Substitutions in a minibinder against Celeribacter baekdonensis shikimate kinase

The target was shikimate kinase from Celeribacter baekdonensis.

Target sequence: MAKGLKKTVALVGMMGAGKTAVGKAMAARLSVPFLDSDAEIEKAAAMSVAEIFSRDGEAFFRQREAEVIARLLETQQAVLSTGGGAFLAEINRNIIAQNGVAVWLKADLNILWNRVRHKATRPLLRTENPYETLKSLVKAREPFYAKAGIIVDAEPNLSIEAMADKVIDALARHGGILKEDQ

Starting binder sequence: DEFEADYRIARRNFPGDPDFLKRIIRLYIIERFRRAGKKDGDDADKKVDEFMANLSPRNFFFLALYALDRLLDE

Predicted starting complex, target first:
Amino acid sequence: MAKGLKKTVALVGMMGAGKTAVGKAMAARLSVPFLDSDAEIEKAAAMSVAEIFSRDGEAFFRQREAEVIARLLETQQAVLSTGGGAFLAEINRNIIAQNGVAVWLKADLNILWNRVRHKATRPLLRTENPYETLKSLVKAREPFYAKAGIIVDAEPNLSIEAMADKVIDALARHGGILKEDQ
Amino acid sequence: DEFEADYRIARRNFPGDPDFLKRIIRLYIIERFRRAGKKDGDDADKKVDEFMANLSPRNFFFLALYALDRLLDE
């Protein structure tokens, strides 16, 4: 089996798609780092994302996000989990396309709903119609995620490990992403 | 603007009640403290009040949607 990456794989997709869990499982299988773009932004800024928003606003946060993603793709070969809004920015899509590959972890609305409605904090239960809220977000965001170079569909009852294997198989079929064994 | 769709969704689907959006941001800050091993819940309420004082309405909606994204992105 191939080990290592020739270029960074950026996971994009909706909340509830499993970017962190699947990304960690992929990174372990490939023996590469797992990175979270928001964590890397906070590290570089020495402050939380909430503090960045409060002090400098959303536009500045997105500028820092693009700078951090560009640096990570130039200096690392990793599995990178992105925040749900990162791939909406054209500059981030271009950076990832030039120096890595974006993989959309695509889940049908019902899969996403089943994942998010059972969260312990249940923040969606604070809206009047949480299902319609999620549906609206999916509809608005999917055209941007669809610009990913690779799309991998989630299946009902697919384990995190099986989904990670499915993504790695898609990377292998695409070519130019996985390192071969020495 | 690539983020105008997110902003319009936040305006349309979140209540216009600032206390609701403040609660979402509060939950996010508390969850960040918990994951960092910090146990000071009183500090979270003060931080939310400070954020509210410093945010424009547009940035407030964006932060609320960002916080929702992070709370559910697991």
């Amino acid at each position: 089996m191939a080990k290592g990456l020739k270029k960074t794989v950026a996971l994009v997709g909706m909340m509830g798609a499993g970017k962190t869990a699947v990304g960690k499982a992929m990174a372990a299988r490939l023996s590469v780092p797992f990175l979270d773009s928001d964590a890397e932004i906070e590290k570089a800024a020495a402050m939380s994302v909430a503090e960045i928003f409060s002090r400098d606003g959303e536009a500045f946060f997105r500028q820092r996000e693009a700078e951090v993603i560009a640096r990570l793709l130039e200096t690392q070969q990793a599995v990178l989990s992105t925040g749900g809004g990162a791939f909406l920015a054209e500059i981030n899509r271009n950076i990832i396309a030039q120096n890595g590959v974006a993989v959309w972890l695509k889940a049908d609305l019902n899969i996403l709903w089943n994942r998010v409605r059972h969260k312990a904090t249940r923040p969606l239960l604070r809206t009047e119609n949480p299902y319609e809220t999620l549906k609206s977000l999916v509809k608005a965001r999917e055209p941007f995620y669809a610009k990913a170079g690779i799309i991998v569909d989630a299946e009902p009852n697919l384990s995190i490990e099986a989904m990670a294997d499915k993504v790695i198989d898609a990377l292998a079929r695409h070519g130019g992403i996985l390192k071969e064994d020495q | 603007d690539e983020f105008e769709a997110d902003y319009r969704i936040a305006r349309r689907n979140f209540p216009g009640d600032p206390d609701f959006l403040k609660r979402i941001i509060r939950l996010y800050i508390i969850e960040r403290f918990r994951r960092a091993g910090k146990k000071d819940g009183d500090d979270a309420d003060k931080k939310v009040d400070e954020f509210m004082a410093n945010l424009s309405p547009r940035n407030f909606f964006f932060l609320a949607l960002y916080a929702l994204d992070r709370l559910l992105d697991e």

All structures and binding effects described here were computed, and none was measured.

With Glu2Lys, the binder was predicted to grip the target about as tightly as the starting design. The binder's loop residue Glu2 had rested against target Leu88 and Ala89 and hydrogen-bonded to the backbone of Glu90, close to that residue's negative charge. Lysine gave up these contacts and lay against target Phe144. Relief of charge repulsion may have offset the lost hydrogen bond. The starting design remained the template, the best design so far and the basis for the next variant.

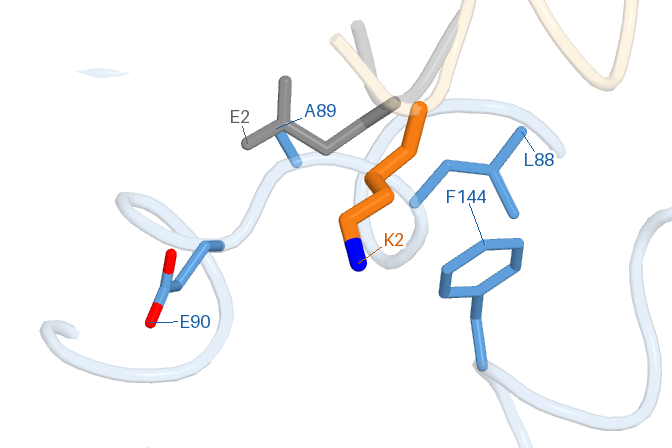
Glu2Lys near target Leu88, Ala89, Glu90 and Phe144, with the old side chain in gray, the new one in orange and target residues in blue. Here and below, any dashes link polar atoms that lie close in one sampled model; a bond that most other predictions lack is treated as absent in the text.

For Phe20Tyr, the predicted change in binding was an increase. In the binder's second helix, Phe20 had lain against target Arg126 and Thr127, and tyrosine kept only the Arg126 contact. Elsewhere, binder Asp6 reached target Leu88 and binder Phe14 reached target Thr133, while a hydrogen bond and a salt bridge were lost. A more polar ring may suit a site beside arginine, but the contacts did not clearly explain the gain. Tyr20 entered the template.

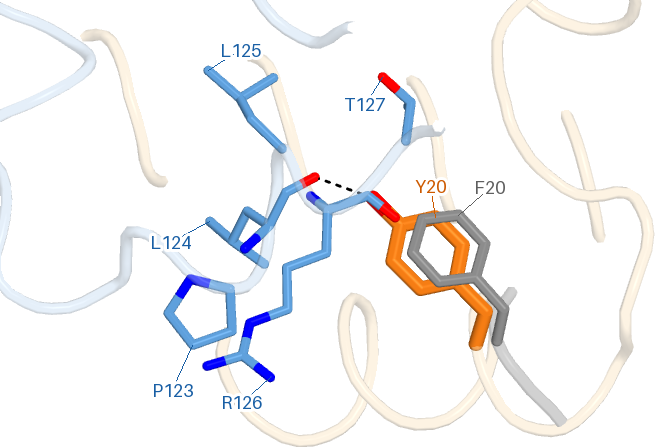
Phe20Tyr beside target residues Pro123 to Thr127.

Binding computed for Leu27Met was essentially unaltered. Leucine, also in the second helix, had sat against target Leu124, whereas methionine only grazed Thr121. Binder Phe51 and Tyr66 gained contacts with target Glu51 and Phe61, respectively, which may have compensated. Leu27 was kept.

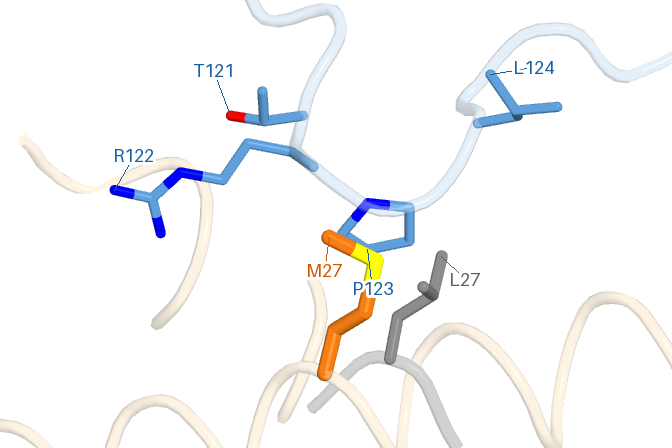
Leu27Met with target Thr121, Arg122, Pro123 and Leu124.

Asn59Glu left the template as the better predicted binder. Asn59, in the binder's fourth helix, had fitted against target Gly57 and hydrogen-bonded to the backbone of Glu58. Glutamate lost that bond and made only glancing contact with target Phe53, Gly57 and Glu58. It lacks asparagine's amide hydrogen-bond donor and brings a negative charge toward an acidic residue, either of which could account for the decline.

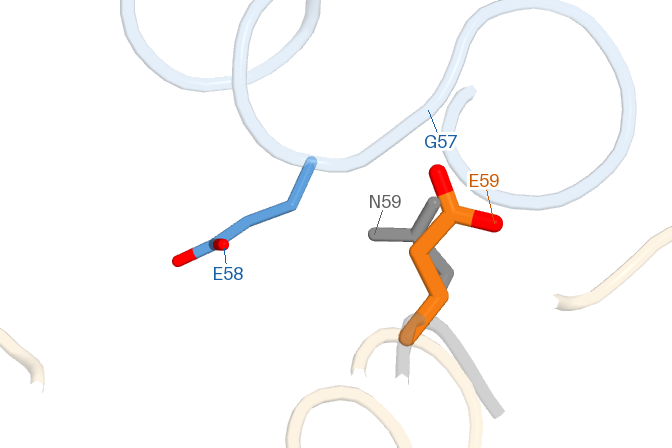
Asn59Glu next to target Gly57 and Glu58.

Leu72Tyr brought no real change in predicted binding. Near the end of the fourth helix, leucine had contacted target Met15, Val116 and Leu125, with a backbone-to-backbone hydrogen bond to Gly16. Tyrosine retained Met15 and Val116 and reached Lys119, but lost Leu125 and the hydrogen bond. This largely nonpolar site seemed to accommodate a ring without rewarding it, and Leu72 stayed.

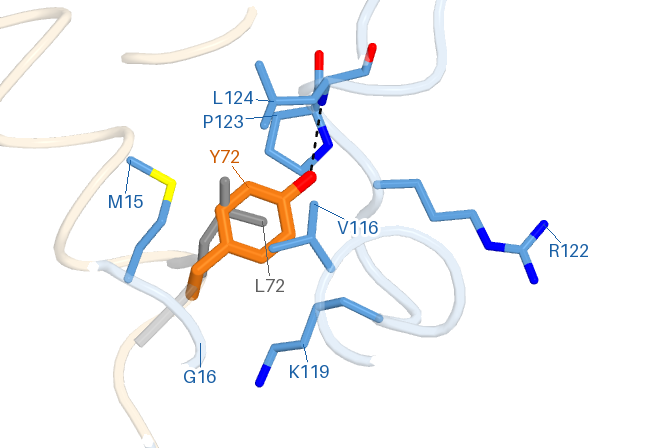
Leu72Tyr among target Met15, Gly16, Val116, Lys119 and Arg122 to Leu124.

In silico, the affinity of the Arg32Lys variant was on par with the template's. Both side chains formed a salt bridge from the binder's second helix to target Glu42, suggesting that either positive group could serve. The template kept arginine.

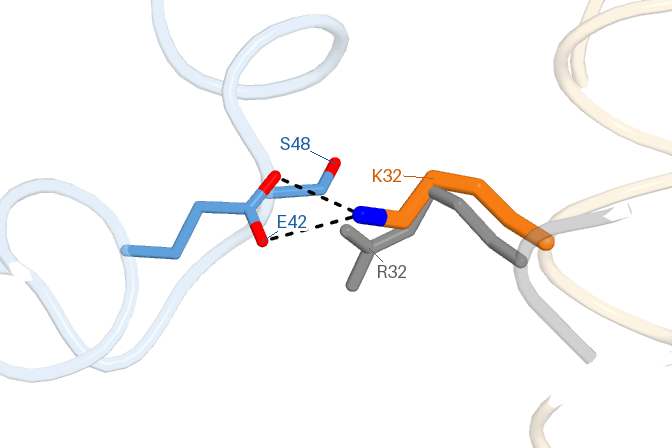
Arg32Lys with target Glu42 and Ser48.

Once Ile9Lys was made, the binder was expected to hold the target more loosely than the template did. Isoleucine in the first helix had nestled against target Ser136 and Ala140, and lysine touched only Ala140. A branched, nonpolar side chain probably covered this helical surface better than a flexible, charged one. Ile9 was retained.

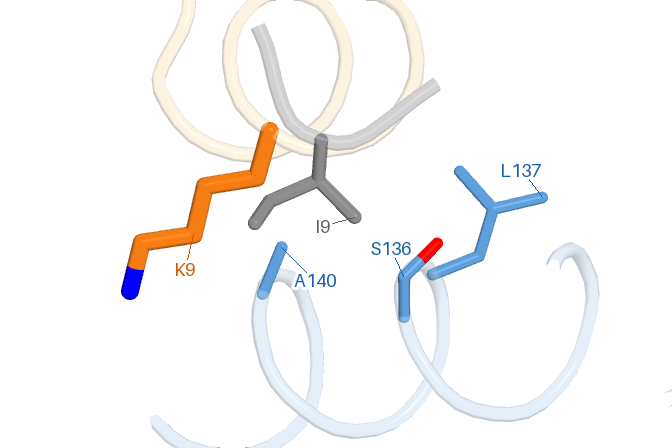
Ile9Lys facing target Ser136, Leu137 and Ala140.

The modelled effect of Leu27Val on binding was negligible. The smaller valine preserved leucine's contact with target Leu124. Together with the methionine variant, this suggested that binder position 27 tolerated nonpolar side chains of several shapes. The template was unchanged.

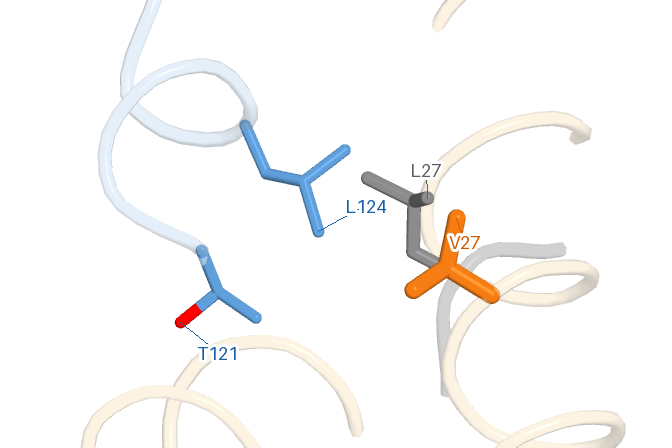
Leu27Val near target Thr121 and Leu124.

For Asn59Tyr, the calculation gave far weaker binding. The variant could not be placed on the target with confidence, so no new contacts could be compared with those of Asn59 at target Gly57 and Glu58. The ring may have been too bulky for such a close approach to the target's loop. Both replacements at this position were consistent with a need for a small side chain able to bond to the backbone, and asparagine stayed.

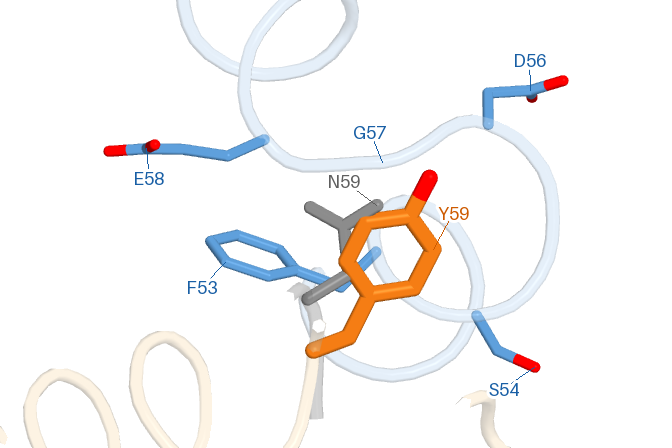
Asn59Tyr with target Phe53, Ser54, Asp56, Gly57 and Glu58.

Against the Leu65Glu variant, the template was predicted to be the stronger binder and was kept. Leucine in the fourth helix had only brushed target Arg141. Glutamate formed a salt bridge with it, but binder Asp6 lost its own bridge to the same arginine, and binder Asp73 lost a hydrogen bond to target Thr20. The new ion pair thus appeared to replace an existing one, perhaps while crowding negative charge around Arg141, which binder Asp69 also engaged.

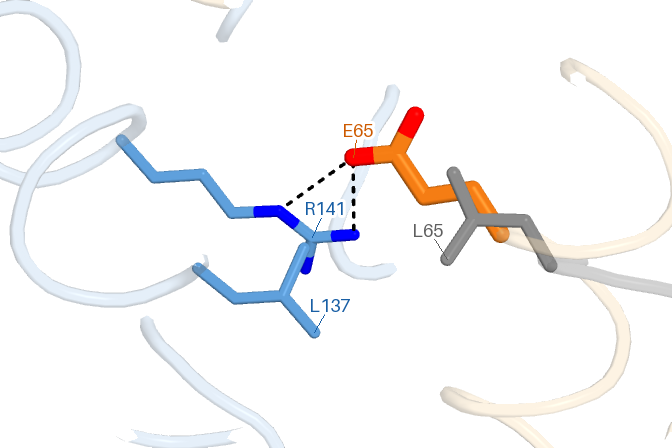
Leu65Glu beside target Leu137 and Arg141.

Tyr66His gave a better predicted binder. Tyrosine in the fourth helix had hydrogen-bonded to target Asp38 and lain against Asp38 and Val49. Histidine kept the hydrogen bond and settled against target Phe61, while binder Tyr28 gained a hydrogen bond to Asp38 and a contact with Val49. The smaller ring may have made room for Tyr28, giving the target's carboxylate another partner. Binder Glu2 also recovered its bond to the backbone of target Glu90, although a few packing contacts were lost elsewhere. His66 was carried forward with Tyr20.

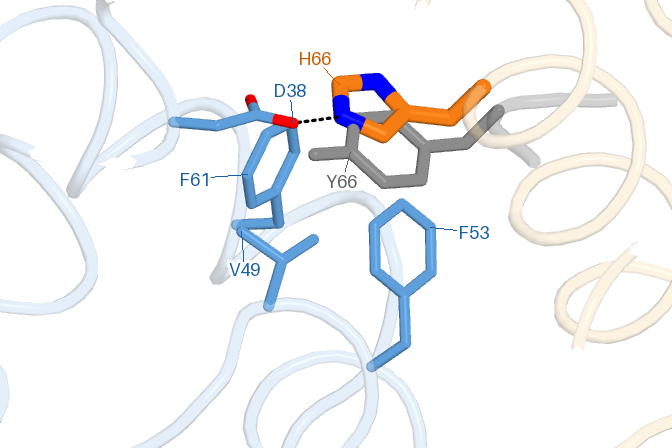
Tyr66His among target Asp38, Val49, Phe53 and Phe61.

The computed affinity of the Asp69Gln variant declined relative to this new template. Aspartate, further along the fourth helix, had formed a salt bridge with target Arg141. Glutamine hydrogen-bonded to that arginine and touched target Met15, but a neutral amide probably could not make up for the lost charge pairing. Asp69 remained.

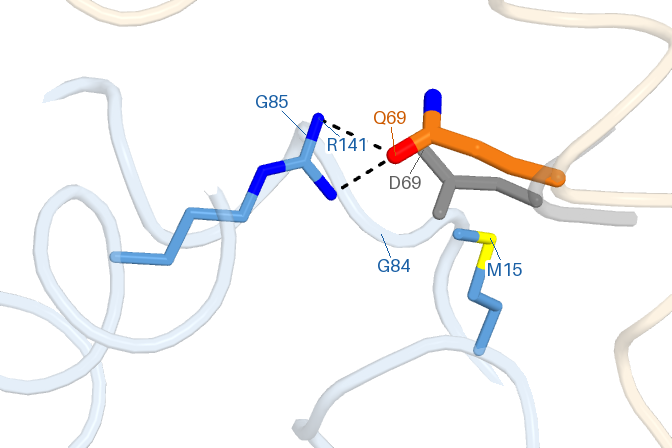
Asp69Gln with target Met15, Gly84, Gly85 and Arg141.

Carrying Ile24Leu, the binder was predicted to hold the target about as firmly as before. Isoleucine in the second helix had only skimmed target Leu124, and leucine made no lasting contact, so there was apparently little to lose. A new backbone hydrogen bond between binder Asn13 and target Glu128 brought no evident benefit, and the substitution was not kept.

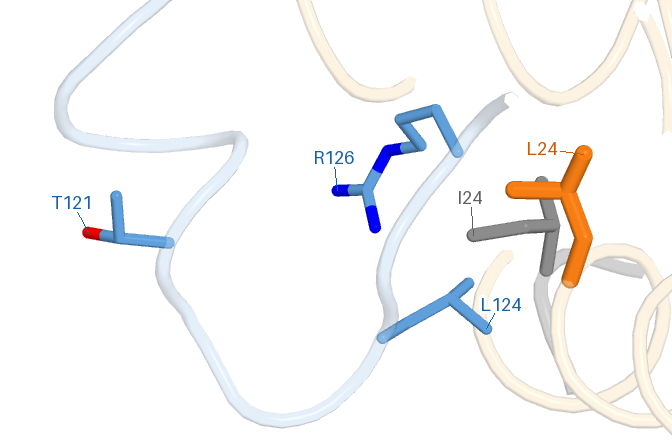
Ile24Leu near target Thr121, Leu124 and Arg126.

Asn54Val registered as a decrease in predicted binding and was dropped. Asparagine in the binder's third helix had made marginal contact with target Ser54. Valine sat more closely against that serine, while binder Asp73 lost a hydrogen bond to target Ser81. The local contacts did not explain the result, though valine's poor fit to helical backbones may have contributed.

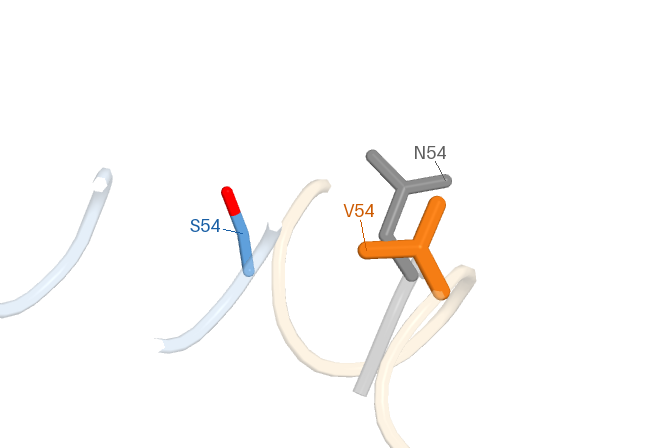
Asn54Val opposite target Ser54.

Weaker binding was computed for Phe14Glu. The binder's loop phenylalanine had lightly touched target Thr127, and glutamate found no consistent partner. Binder Tyr20 gained a hydrogen bond to the backbone of target Leu124, but binder Ile29 and Leu65 lost their contacts with target Ala50 and Leu137, respectively. The ring may have helped position the binder more than its slight direct contact implied. Phe14 was retained.

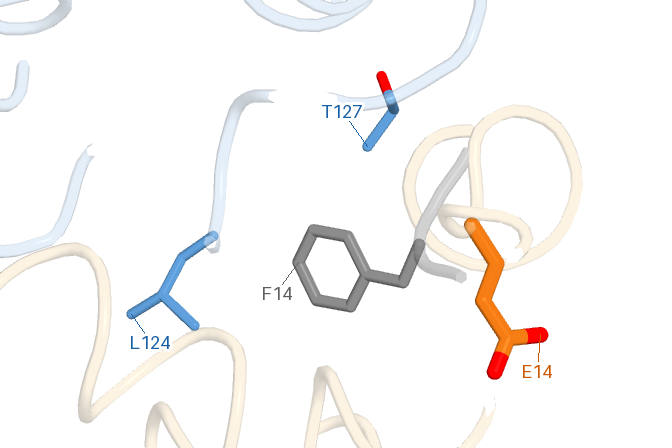
Phe14Glu with target Leu124 and Thr127.

With Ile29Leu, the variant roughly matched the template as a predicted binder. Isoleucine in the second helix had rested on target Ala50, while leucine only grazed Ser48 and Ala50. Binder Leu68 and Leu72 both picked up target Pro123, possibly balancing the looser fit. Ile29 stayed.

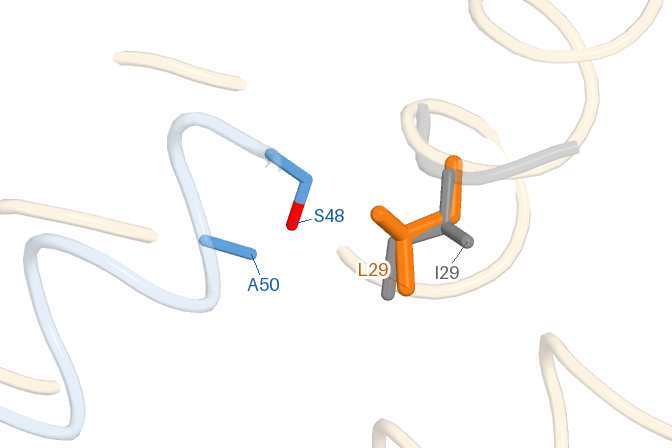
Ile29Leu next to target Ser48 and Ala50.

Phe62Met made for a stronger binder in the model. Both side chains lay against target Glu58 from the fourth helix, and after the substitution binder Phe3 also reached Glu58. Flexible methionine may have left space for that ring to approach, although the contacts changed too little to establish this. Met62 joined the template.

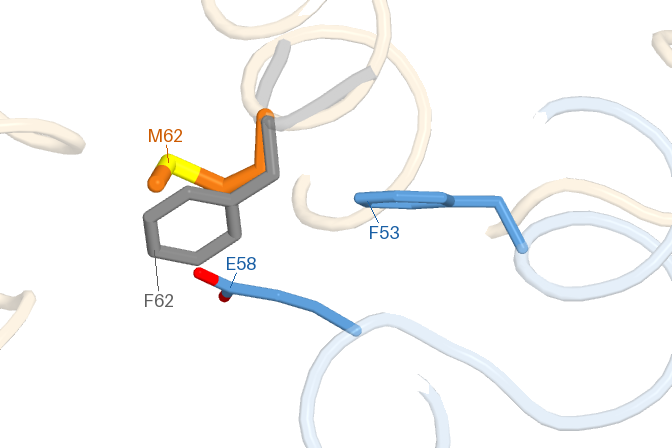
Phe62Met beside target Phe53 and Glu58.

In silico, the Arg23Glu variant's affinity was level with the template's. Neither side chain maintained a contact with the target from this second-helix position, which probably explains why reversing the charge mattered so little. Arg23 was kept.

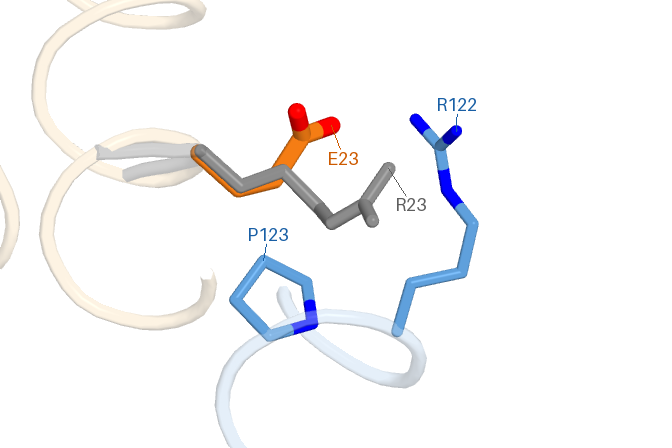
Arg23Glu near target Arg122 and Pro123.

The best design overall combined Phe20Tyr, Tyr66His and Phe62Met. It was predicted to bind far better than the starting design, and its interface was modelled with confidence.

Final binder sequence: DEFEADYRIARRNFPGDPDYLKRIIRLYIIERFRRAGKKDGDDADKKVDEFMANLSPRNFFMLALHALDRLLDE

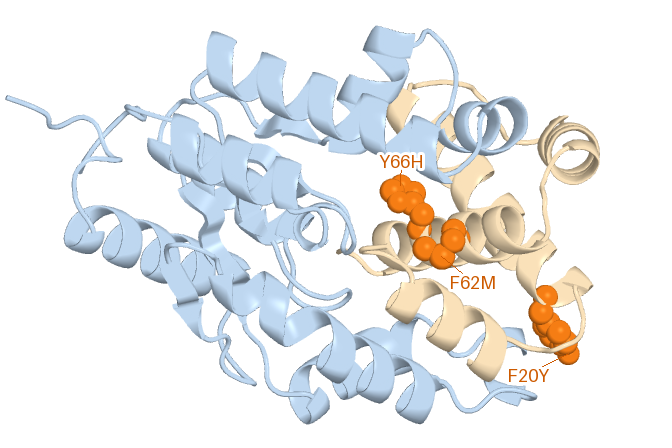
The final complex, with the target in pale blue, the binder in pale orange and the side chains that differ from the start as orange spheres.

The predictions favored a binder whose fourth helix and tail carried much of the interface and complemented the target's charges. Acidic binder residues Asp6 and Asp69 paired with target Arg141, and Asp73 with target Lys19. Basic binder residues Arg32 and Arg70 met the target's acidic patch of Asp36, Asp38 and Glu42, where binder His66 and Tyr28 added hydrogen bonds to Asp38. Among these, the variants supported a negative charge at 69 and histidine over tyrosine at 66, and allowed either arginine or lysine at 32.

Around the target's Gly57 and Glu58, the models preferred the small amide of binder Asn59 and methionine over phenylalanine at 62. Nonpolar binder residues supplied most of the packing: Ile9 and Leu65 on target Leu137, Leu72 on target Met15 and Val116, and Phe3, Phe51 and Leu63, which were never varied. Tyrosine was favored over phenylalanine at 20, while the substitutions tried at 2, 23, 24, 27, 29 and 72 made little difference. The predictions argued above all against a bulky ring at binder position 59, and also against glutamate at 14, 59 or 65, lysine at 9, valine at 54 and removal of the charge at 69.